The target was the DUF5659 domain-containing protein from unclassified Candidatus Omnitrophota.

Target sequence: MNNSTYSTNDLWLSAFLKAKGLKIIRVEGNNRRAVFVFEDTSNRKELIEEFYNNGSVGVTLIKNAMADLKSAIFNME

Starting design, a nanobody and the first parent, numbered sequentially along the chain: DVQLVESGGGVVQPGGSLRLSCVASGYTVSSLIMGWYRQAPGKEREKVAHIWDDGIIVYADSAKGRFTISRDESKNTVYLQMNSLRPEDTAAYYCRAWRLGSDLDYWGQGTLVTVSS

Nothing here was measured at the bench: the structures and the binding outcomes alike are computational predictions.

### Trial 1: Arg99Lys and Leu100Lys

With Arg99Lys and Leu100Lys swapped into CDR3, the candidate was predicted to be a much weaker binder than the parent. In the parent, Leu100 packed against target residues Leu11 and Arg32, while Arg99 made only marginal contact with Arg32. The candidate's modelled complex was too uncertain for its new contacts to be read. A likely reason is that Lys100 replaced a nonpolar side chain with a charged one, beside a target arginine of like charge. The parent was retained.

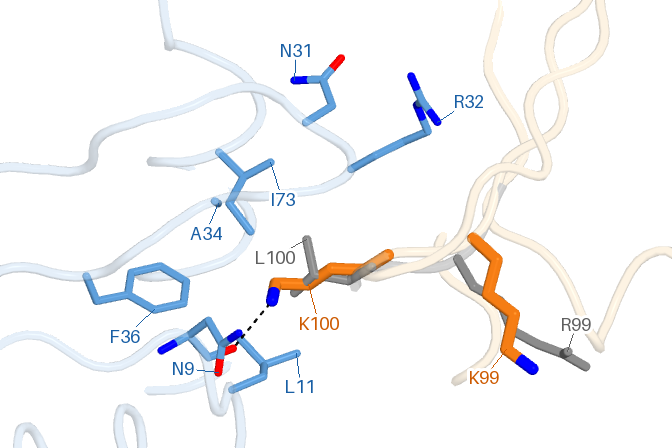
Arg99Lys and Leu100Lys near target residues Leu11, Arg32 and Ile73, with the old side chains in gray, the new ones in orange and the target's residues in blue. The close-ups each come from a single predicted structure, whose polar contacts are dashed; the text follows the consensus of the predictions, so the two can differ.

### Trial 2: Trp98Arg and Gly101Asn

Grafting Trp98Arg and Gly101Asn onto the parent's CDR3 was predicted to loosen its grip on the target severely. Trp98 had packed on target Asn31 and Arg32 and hydrogen-bonded to the backbone of Asn31; Arg98 kept only the hydrogen bond. Asn101 retained Gly101's backbone-to-backbone bond with Arg32, and its side chain added hydrogen bonds to the backbone of Asn9 and Ala34. The loss of a broad aromatic surface at position 98 may have outweighed those gains. The parent stayed unchanged.

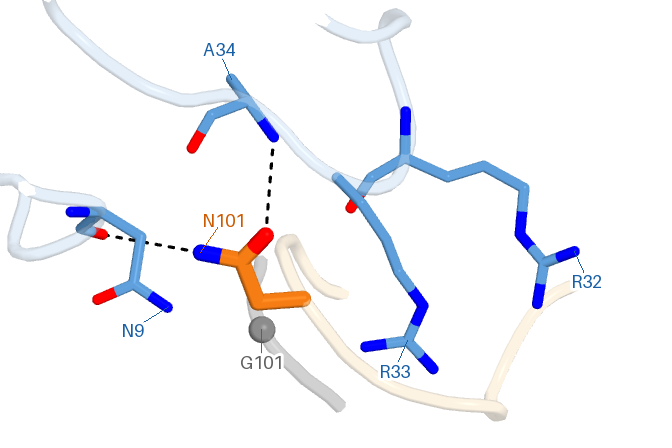
Gly101Asn beside target residues Asn9, Arg32, Arg33 and Ala34.

### Trial 3: Trp52Gln and Ile56Gln

Once Trp52Gln and Ile56Gln were made in CDR2, the predicted interaction with the target was badly undermined. In the parent, Trp52 lay against target Lys70 and Ile73, and Ile56 against Met66, Ala67 and Lys70. No reliable arrangement emerged for the candidate, so the glutamines' contacts remain unknown. Plausibly, two polar amides were poor substitutes for nonpolar surface. The parent was kept.

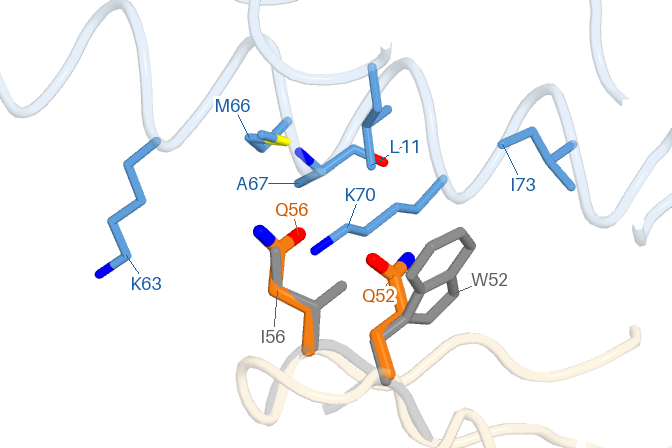
Trp52Gln and Ile56Gln, laid onto the parent's pose, near target residues Met66, Ala67, Lys70 and Ile73.

### Trial 4: Val58Gln and Asp103Lys

The candidate with Val58Gln in CDR2 and Asp103Lys in CDR3 was predicted to bind the target more loosely than the parent. Val58 had packed on target Ser71 and Phe74, whereas Gln58 touched only Phe74. Asp103 had formed a salt bridge with Arg33, and Lys103 found no lasting partner. The reversed charge at position 103, facing an arginine, offers a probable explanation, although the two substitutions were not separated. The parent carried on as before.

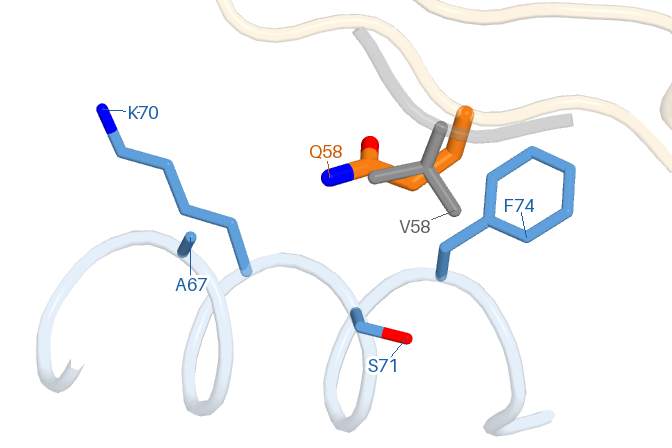
Val58Gln facing target residues Lys70, Ser71 and Phe74.

### Trial 5: Trp52Tyr and Ser102Gln

With Trp52Tyr and Ser102Gln swapped in, the candidate was predicted to end up a much weaker binder. The parent's Trp52, in CDR2, covered target Lys70 and Ile73; Ser102, in CDR3, only grazed Arg32 and Arg33. The new complex was not modelled with enough certainty to show what replaced these contacts. Tyrosine is aromatic but smaller and more polar than tryptophan, which may have left Ile73 less well covered. The parent was not replaced.

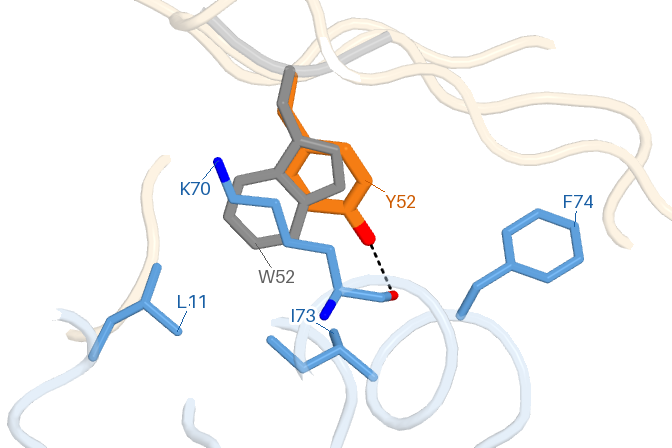
Trp52Tyr near target residues Leu11, Lys70, Ile73 and Phe74.

### Trial 6: His50Ile and Val58Leu

Grafting His50Ile and Val58Leu onto the parent's CDR2 was predicted to loosen its grip on the target. Ile50 still packed on target Phe74, as His50 had. Leu58 kept Val58's contacts with Ser71 and Phe74 and added Lys70. Elsewhere, Ile56 lost Met66 and Ala60 lost Phe74. These changes do not clearly explain the result, since the substituted residues themselves lost nothing. The parent remained in place.

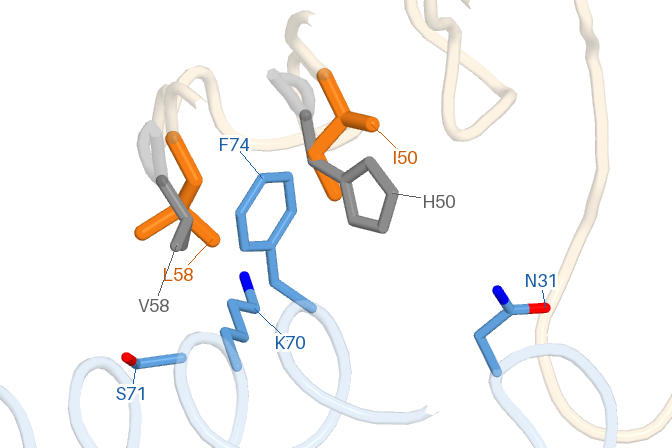
His50Ile and Val58Leu near target residues Lys70, Ser71 and Phe74.

### Trial 7: Leu100Thr and Ser102Ala

Once Leu100Thr and Ser102Ala were made in CDR3, the interaction with the target was predicted to be severely undermined. Leu100 had rested on target Leu11 and Arg32, and Ser102 had brushed Arg32 and Arg33. The candidate gave no dependable complex from which to read the replacements. Threonine is smaller and more polar than leucine, so poorer nonpolar packing at position 100 is a reasonable inference. The parent was left as it was.

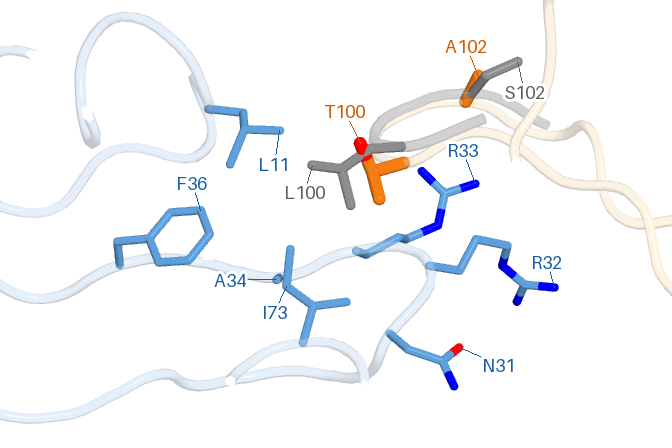
Leu100Thr and Ser102Ala near target residues Leu11, Arg32 and Arg33.

### Trial 8: Trp52Tyr and Arg99Gln

The candidate carrying Trp52Tyr and Arg99Gln was predicted to bind the target far more loosely than the parent. Trp52 again gave up its place on target Lys70 and Ile73, this time alongside a change at Arg99, which had touched Arg32 only lightly. The modelled complex was once more too unsettled to show new contacts. The smaller ring at position 52 may have contributed, but no candidate tested it alone. The parent was retained.

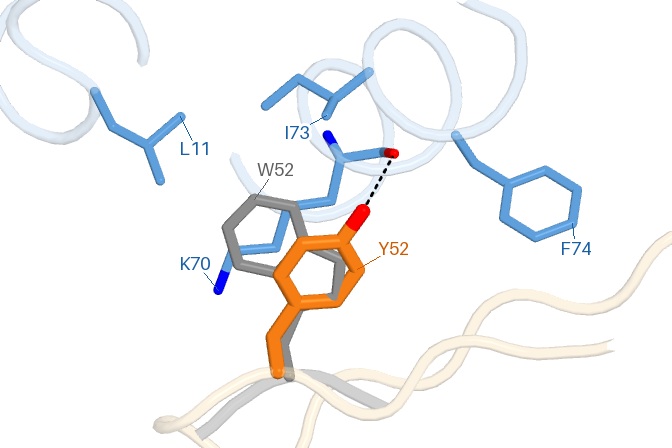
Trp52Tyr, paired here with Arg99Gln, near target residues Lys70, Ile73 and Phe74.

### Trial 9: Asp54Glu and Asp105Tyr

With Asp54Glu in CDR2 and Asp105Tyr in CDR3, the candidate was predicted to be a much weaker binder. Glu54 preserved the salt bridge that Asp54 had made with target Lys70. Tyr105 still packed on target Arg32 but lost Asp105's salt bridge to it, and the binder's own Arg96 now sat close to that like-charged residue. Loss of the negative charge at position 105 is the likelier cause. The parent did not change.

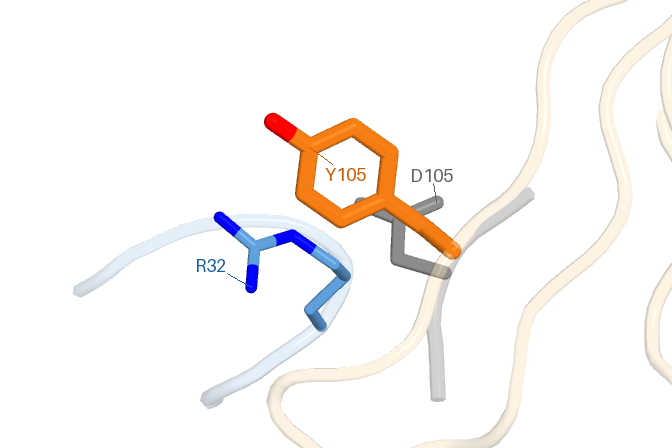
Asp105Tyr facing target residue Arg32.

### Trial 10: Asp54Leu and Ile56Phe

Grafting Asp54Leu and Ile56Phe onto the parent's CDR2 was predicted to loosen its grip on the target. Leu54 made no lasting contact where Asp54 had formed a salt bridge with target Lys70. Phe56 stayed on Ala67 and Lys70 but gave up Ile56's contact with Met66, and Val58 lost Ser71. An uncharged leucine cannot pair with a lysine, which probably accounts for part of the loss. The parent stood.

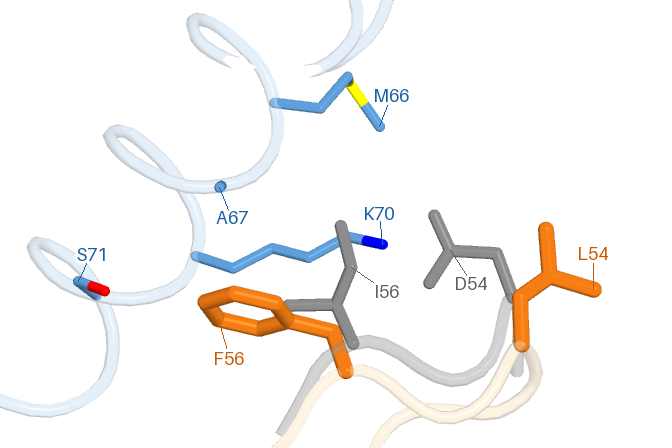
Asp54Leu and Ile56Phe near target residues Met66, Ala67, Lys70 and Ser71.

### Trial 11: Arg96Thr and Leu104Phe

Once Arg96Thr and Leu104Phe were made in CDR3, the interaction with the target was predicted to be strengthened. Arg96 had hydrogen-bonded to target Asn31, while Thr96 made no steady contact; position 104 touched Arg32 only slightly before and after. Lys47, in the framework, gained hydrogen bonds to Asn31 and to the backbone of Ile73. Removing a positive charge near target Arg32 may have helped, though Leu104Phe was not tested separately. Both substitutions were carried forward in a new parent.

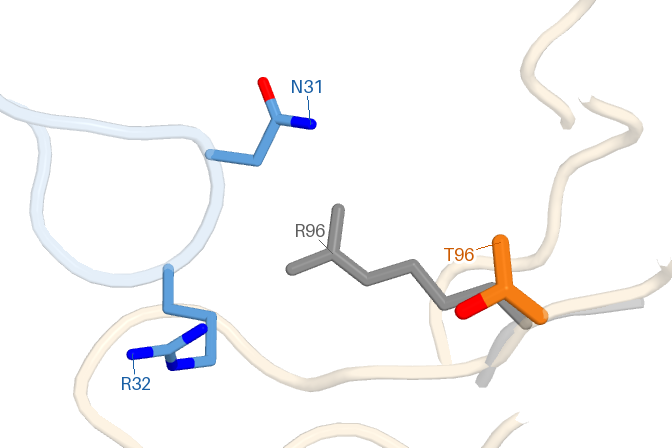
Arg96Thr near target residues Asn31 and Arg32.

### Trial 12: Ser31Asp and Gly101Asn

The candidate with Ser31Asp in CDR1 and Gly101Asn in CDR3 was predicted to bind the target more tightly than the new parent. Position 31 made no steady contact in either form. Asn101 kept the backbone-to-backbone bond with target Arg32, added side-chain hydrogen bonds to the backbone of Asn9 and Ala34, and packed on Arg33. Thr96 gained a hydrogen bond to Arg32, while Lys47 lost the two bonds acquired in the previous trial. Asparagine's polar side chain, absent in glycine, plausibly helped. Both substitutions joined the parent.

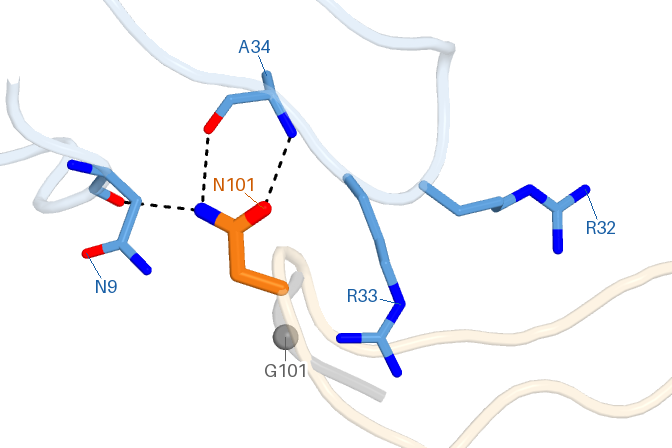
Gly101Asn, here alongside Ser31Asp, near target residues Asn9, Arg32, Arg33 and Ala34.

### Trial 13: His50Ile and Thr96Gln

With His50Ile and Thr96Gln swapped in, the candidate was predicted to be a much weaker binder than its parent. His50 had packed on target Asn31 and Phe74; Ile50 kept only Phe74. Thr96 had both packed on and hydrogen-bonded to Arg32, and Gln96 held neither contact. Trp52 also lost Leu11, and Leu100 lost Arg32. The longer glutamine may have fitted poorly at position 96, but the shared loss cannot be divided between the two changes. The parent was kept.

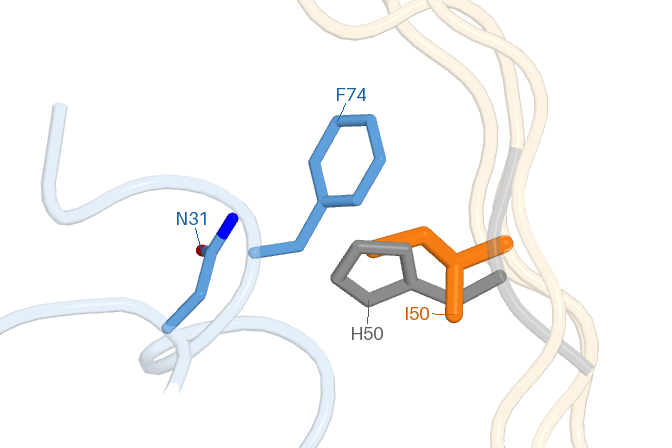
His50Ile near target residues Asn31 and Phe74.

### Trial 14: Trp52Glu and Ile56Glu

Grafting Trp52Glu and Ile56Glu onto the parent's CDR2 was predicted to loosen its grip on the target drastically. By this stage Trp52 packed on target Leu11, Lys70 and Ile73, and Ile56 on Ala67 and Lys70. The candidate's complex could not be modelled reliably. Although Lys70 might attract an acid, two charged side chains were probably ill suited to the nonpolar neighbors. The parent remained the same.

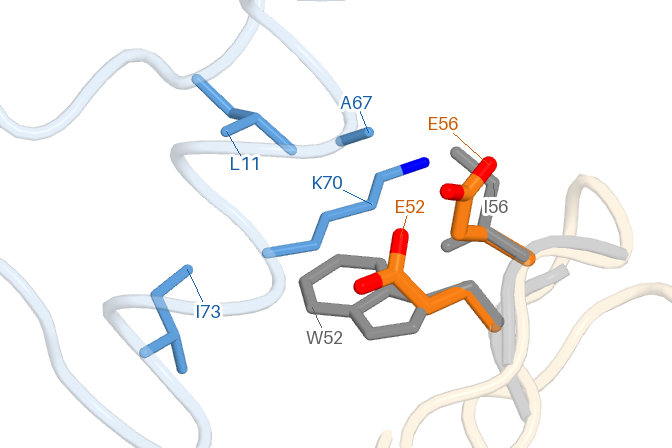
Trp52Glu and Ile56Glu, laid onto the parent's pose, near target residues Leu11, Ala67, Lys70 and Ile73.

### Trial 15: Asp54Ser and Asp105Pro

Once Asp54Ser and Asp105Pro were made, the predicted interaction with the target was severely undermined. Asp54, in CDR2, had formed a salt bridge with target Lys70, and Asp105, in CDR3, had both packed on and bridged to Arg32. What the new residues touched could not be established from the uncertain model. Neither serine nor proline carries the negative charge needed for these pairings, which is the simplest inference. The parent was not altered.

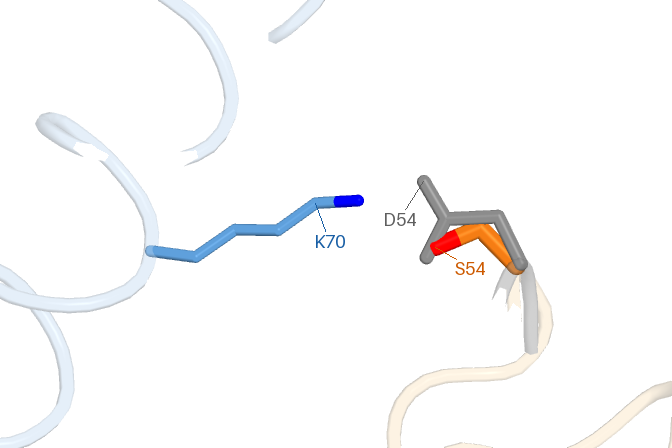
Asp54Ser, laid onto the parent's pose, near target residue Lys70.

### Trial 16: Val58Leu and Arg99Lys

The candidate with Val58Leu in CDR2 and Arg99Lys in CDR3 was predicted to bind the target more tightly than the parent. Leu58 kept Val58's packing on target Ser71 and Phe74 and extended it to Lys70. Lys99, like Arg99, barely met Arg32, and Leu100 lost its contact with that residue. Leucine's larger nonpolar side chain may have been useful, though the pairing leaves its share unproven. Both substitutions entered the parent.

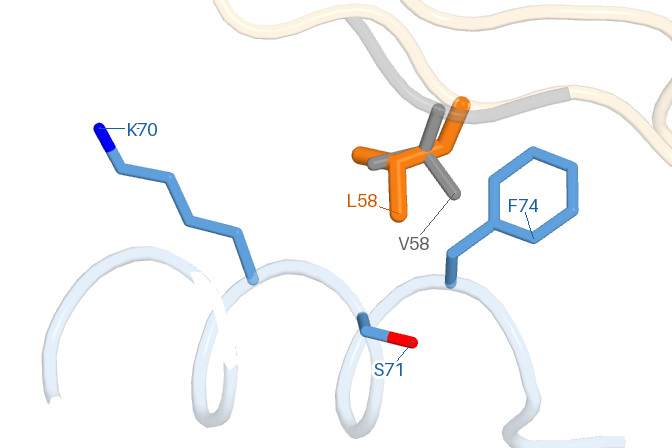
Val58Leu near target residues Lys70, Ser71 and Phe74.

### Trial 17: Trp52Leu and Ser102Glu

With Trp52Leu and Ser102Glu swapped in, the candidate was predicted to end up a much weaker binder. Trp52 had spread over target Leu11, Lys70 and Ile73, while Ser102 had hydrogen-bonded to Arg33 through its own backbone. The replacements' contacts could not be read with any confidence. Leucine is nonpolar but smaller than tryptophan and not aromatic, so reduced coverage is a fair inference. The parent was retained.

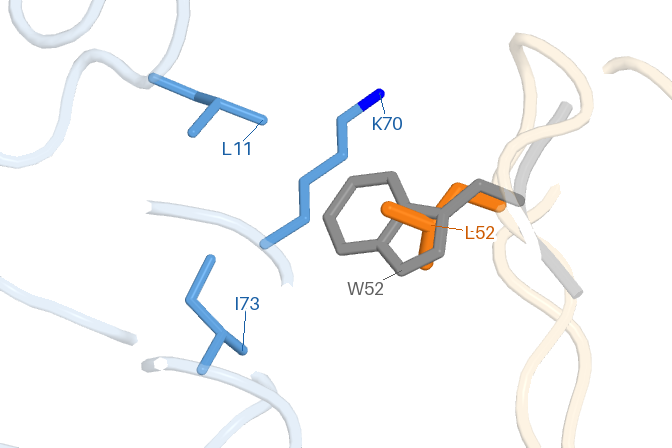
Trp52Leu near target residues Leu11, Lys70 and Ile73.

### Trial 18: His50Met and Asn101Val

Grafting His50Met and Asn101Val onto the parent was predicted to loosen its grip on the target severely. Met50 kept His50's packing on target Phe74 but lost Asn31. Val101 packed on Asn9, yet every hydrogen bond made by Asn101 disappeared, as did its packing on Arg33. Valine's side chain cannot form hydrogen bonds, which probably explains part of the result. The parent was unchanged.

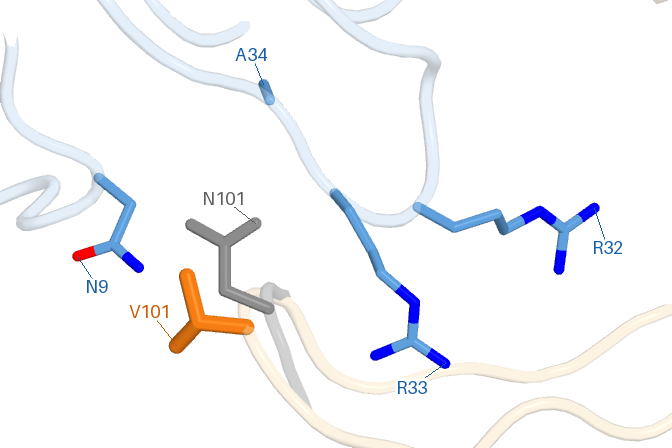
Asn101Val near target residues Asn9, Arg32, Arg33 and Ala34.

### The final design

The best design overall was the parent established in trial 16. It combined Ser31Asp, Val58Leu, Arg96Thr, Arg99Lys, Gly101Asn and Leu104Phe, and was predicted to bind far better than the starting design.

Final sequence: DVQLVESGGGVVQPGGSLRLSCVASGYTVSDLIMGWYRQAPGKEREKVAHIWDDGIILYADSAKGRFTISRDESKNTVYLQMNSLRPEDTAAYYCTAWKLNSDFDYWGQGTLVTVSS

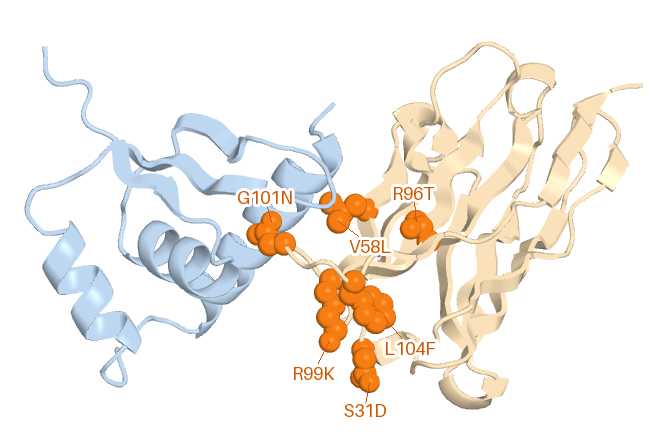
The whole final complex, with the target in pale blue, the binder in pale orange and the side chains that differ from the start as orange spheres.

### What this target wants from a binder

The predictions favor a nonpolar CDR2 surface against target Leu11, Ala67, Lys70, Ile73, Ser71 and Phe74. Tryptophan is the safest choice at position 52: glutamine, tyrosine, glutamate and leucine all accompanied large predicted losses, though always with a second change. Isoleucine is likewise preferred at 56. Leucine at 58 appeared in one weaker and one stronger candidate, so its benefit depends on context or partner. Histidine at 50 is best left alone, since isoleucine and methionine appeared only in weaker candidates.

Acidic side chains suit the target's basic residues: Asp54 faces Lys70, Asp103 faces Arg33 and Asp105 faces Arg32. Replacements without a negative charge at these positions should be avoided. Glutamate at 54 kept its salt bridge, but its own effect remains unresolved.

In CDR3, the predictions favor tryptophan at 98, a nonpolar leucine at 100 and, more tentatively, threonine at 96 and asparagine at 101. Asparagine's hydrogen bonds did not rescue the candidate that lost Trp98. Ser102 is also best kept, although its replacements were never tested alone. Asp31, Lys99 and Phe104 arrived with favorable partners and made little or no direct contact, so their individual value is unknown.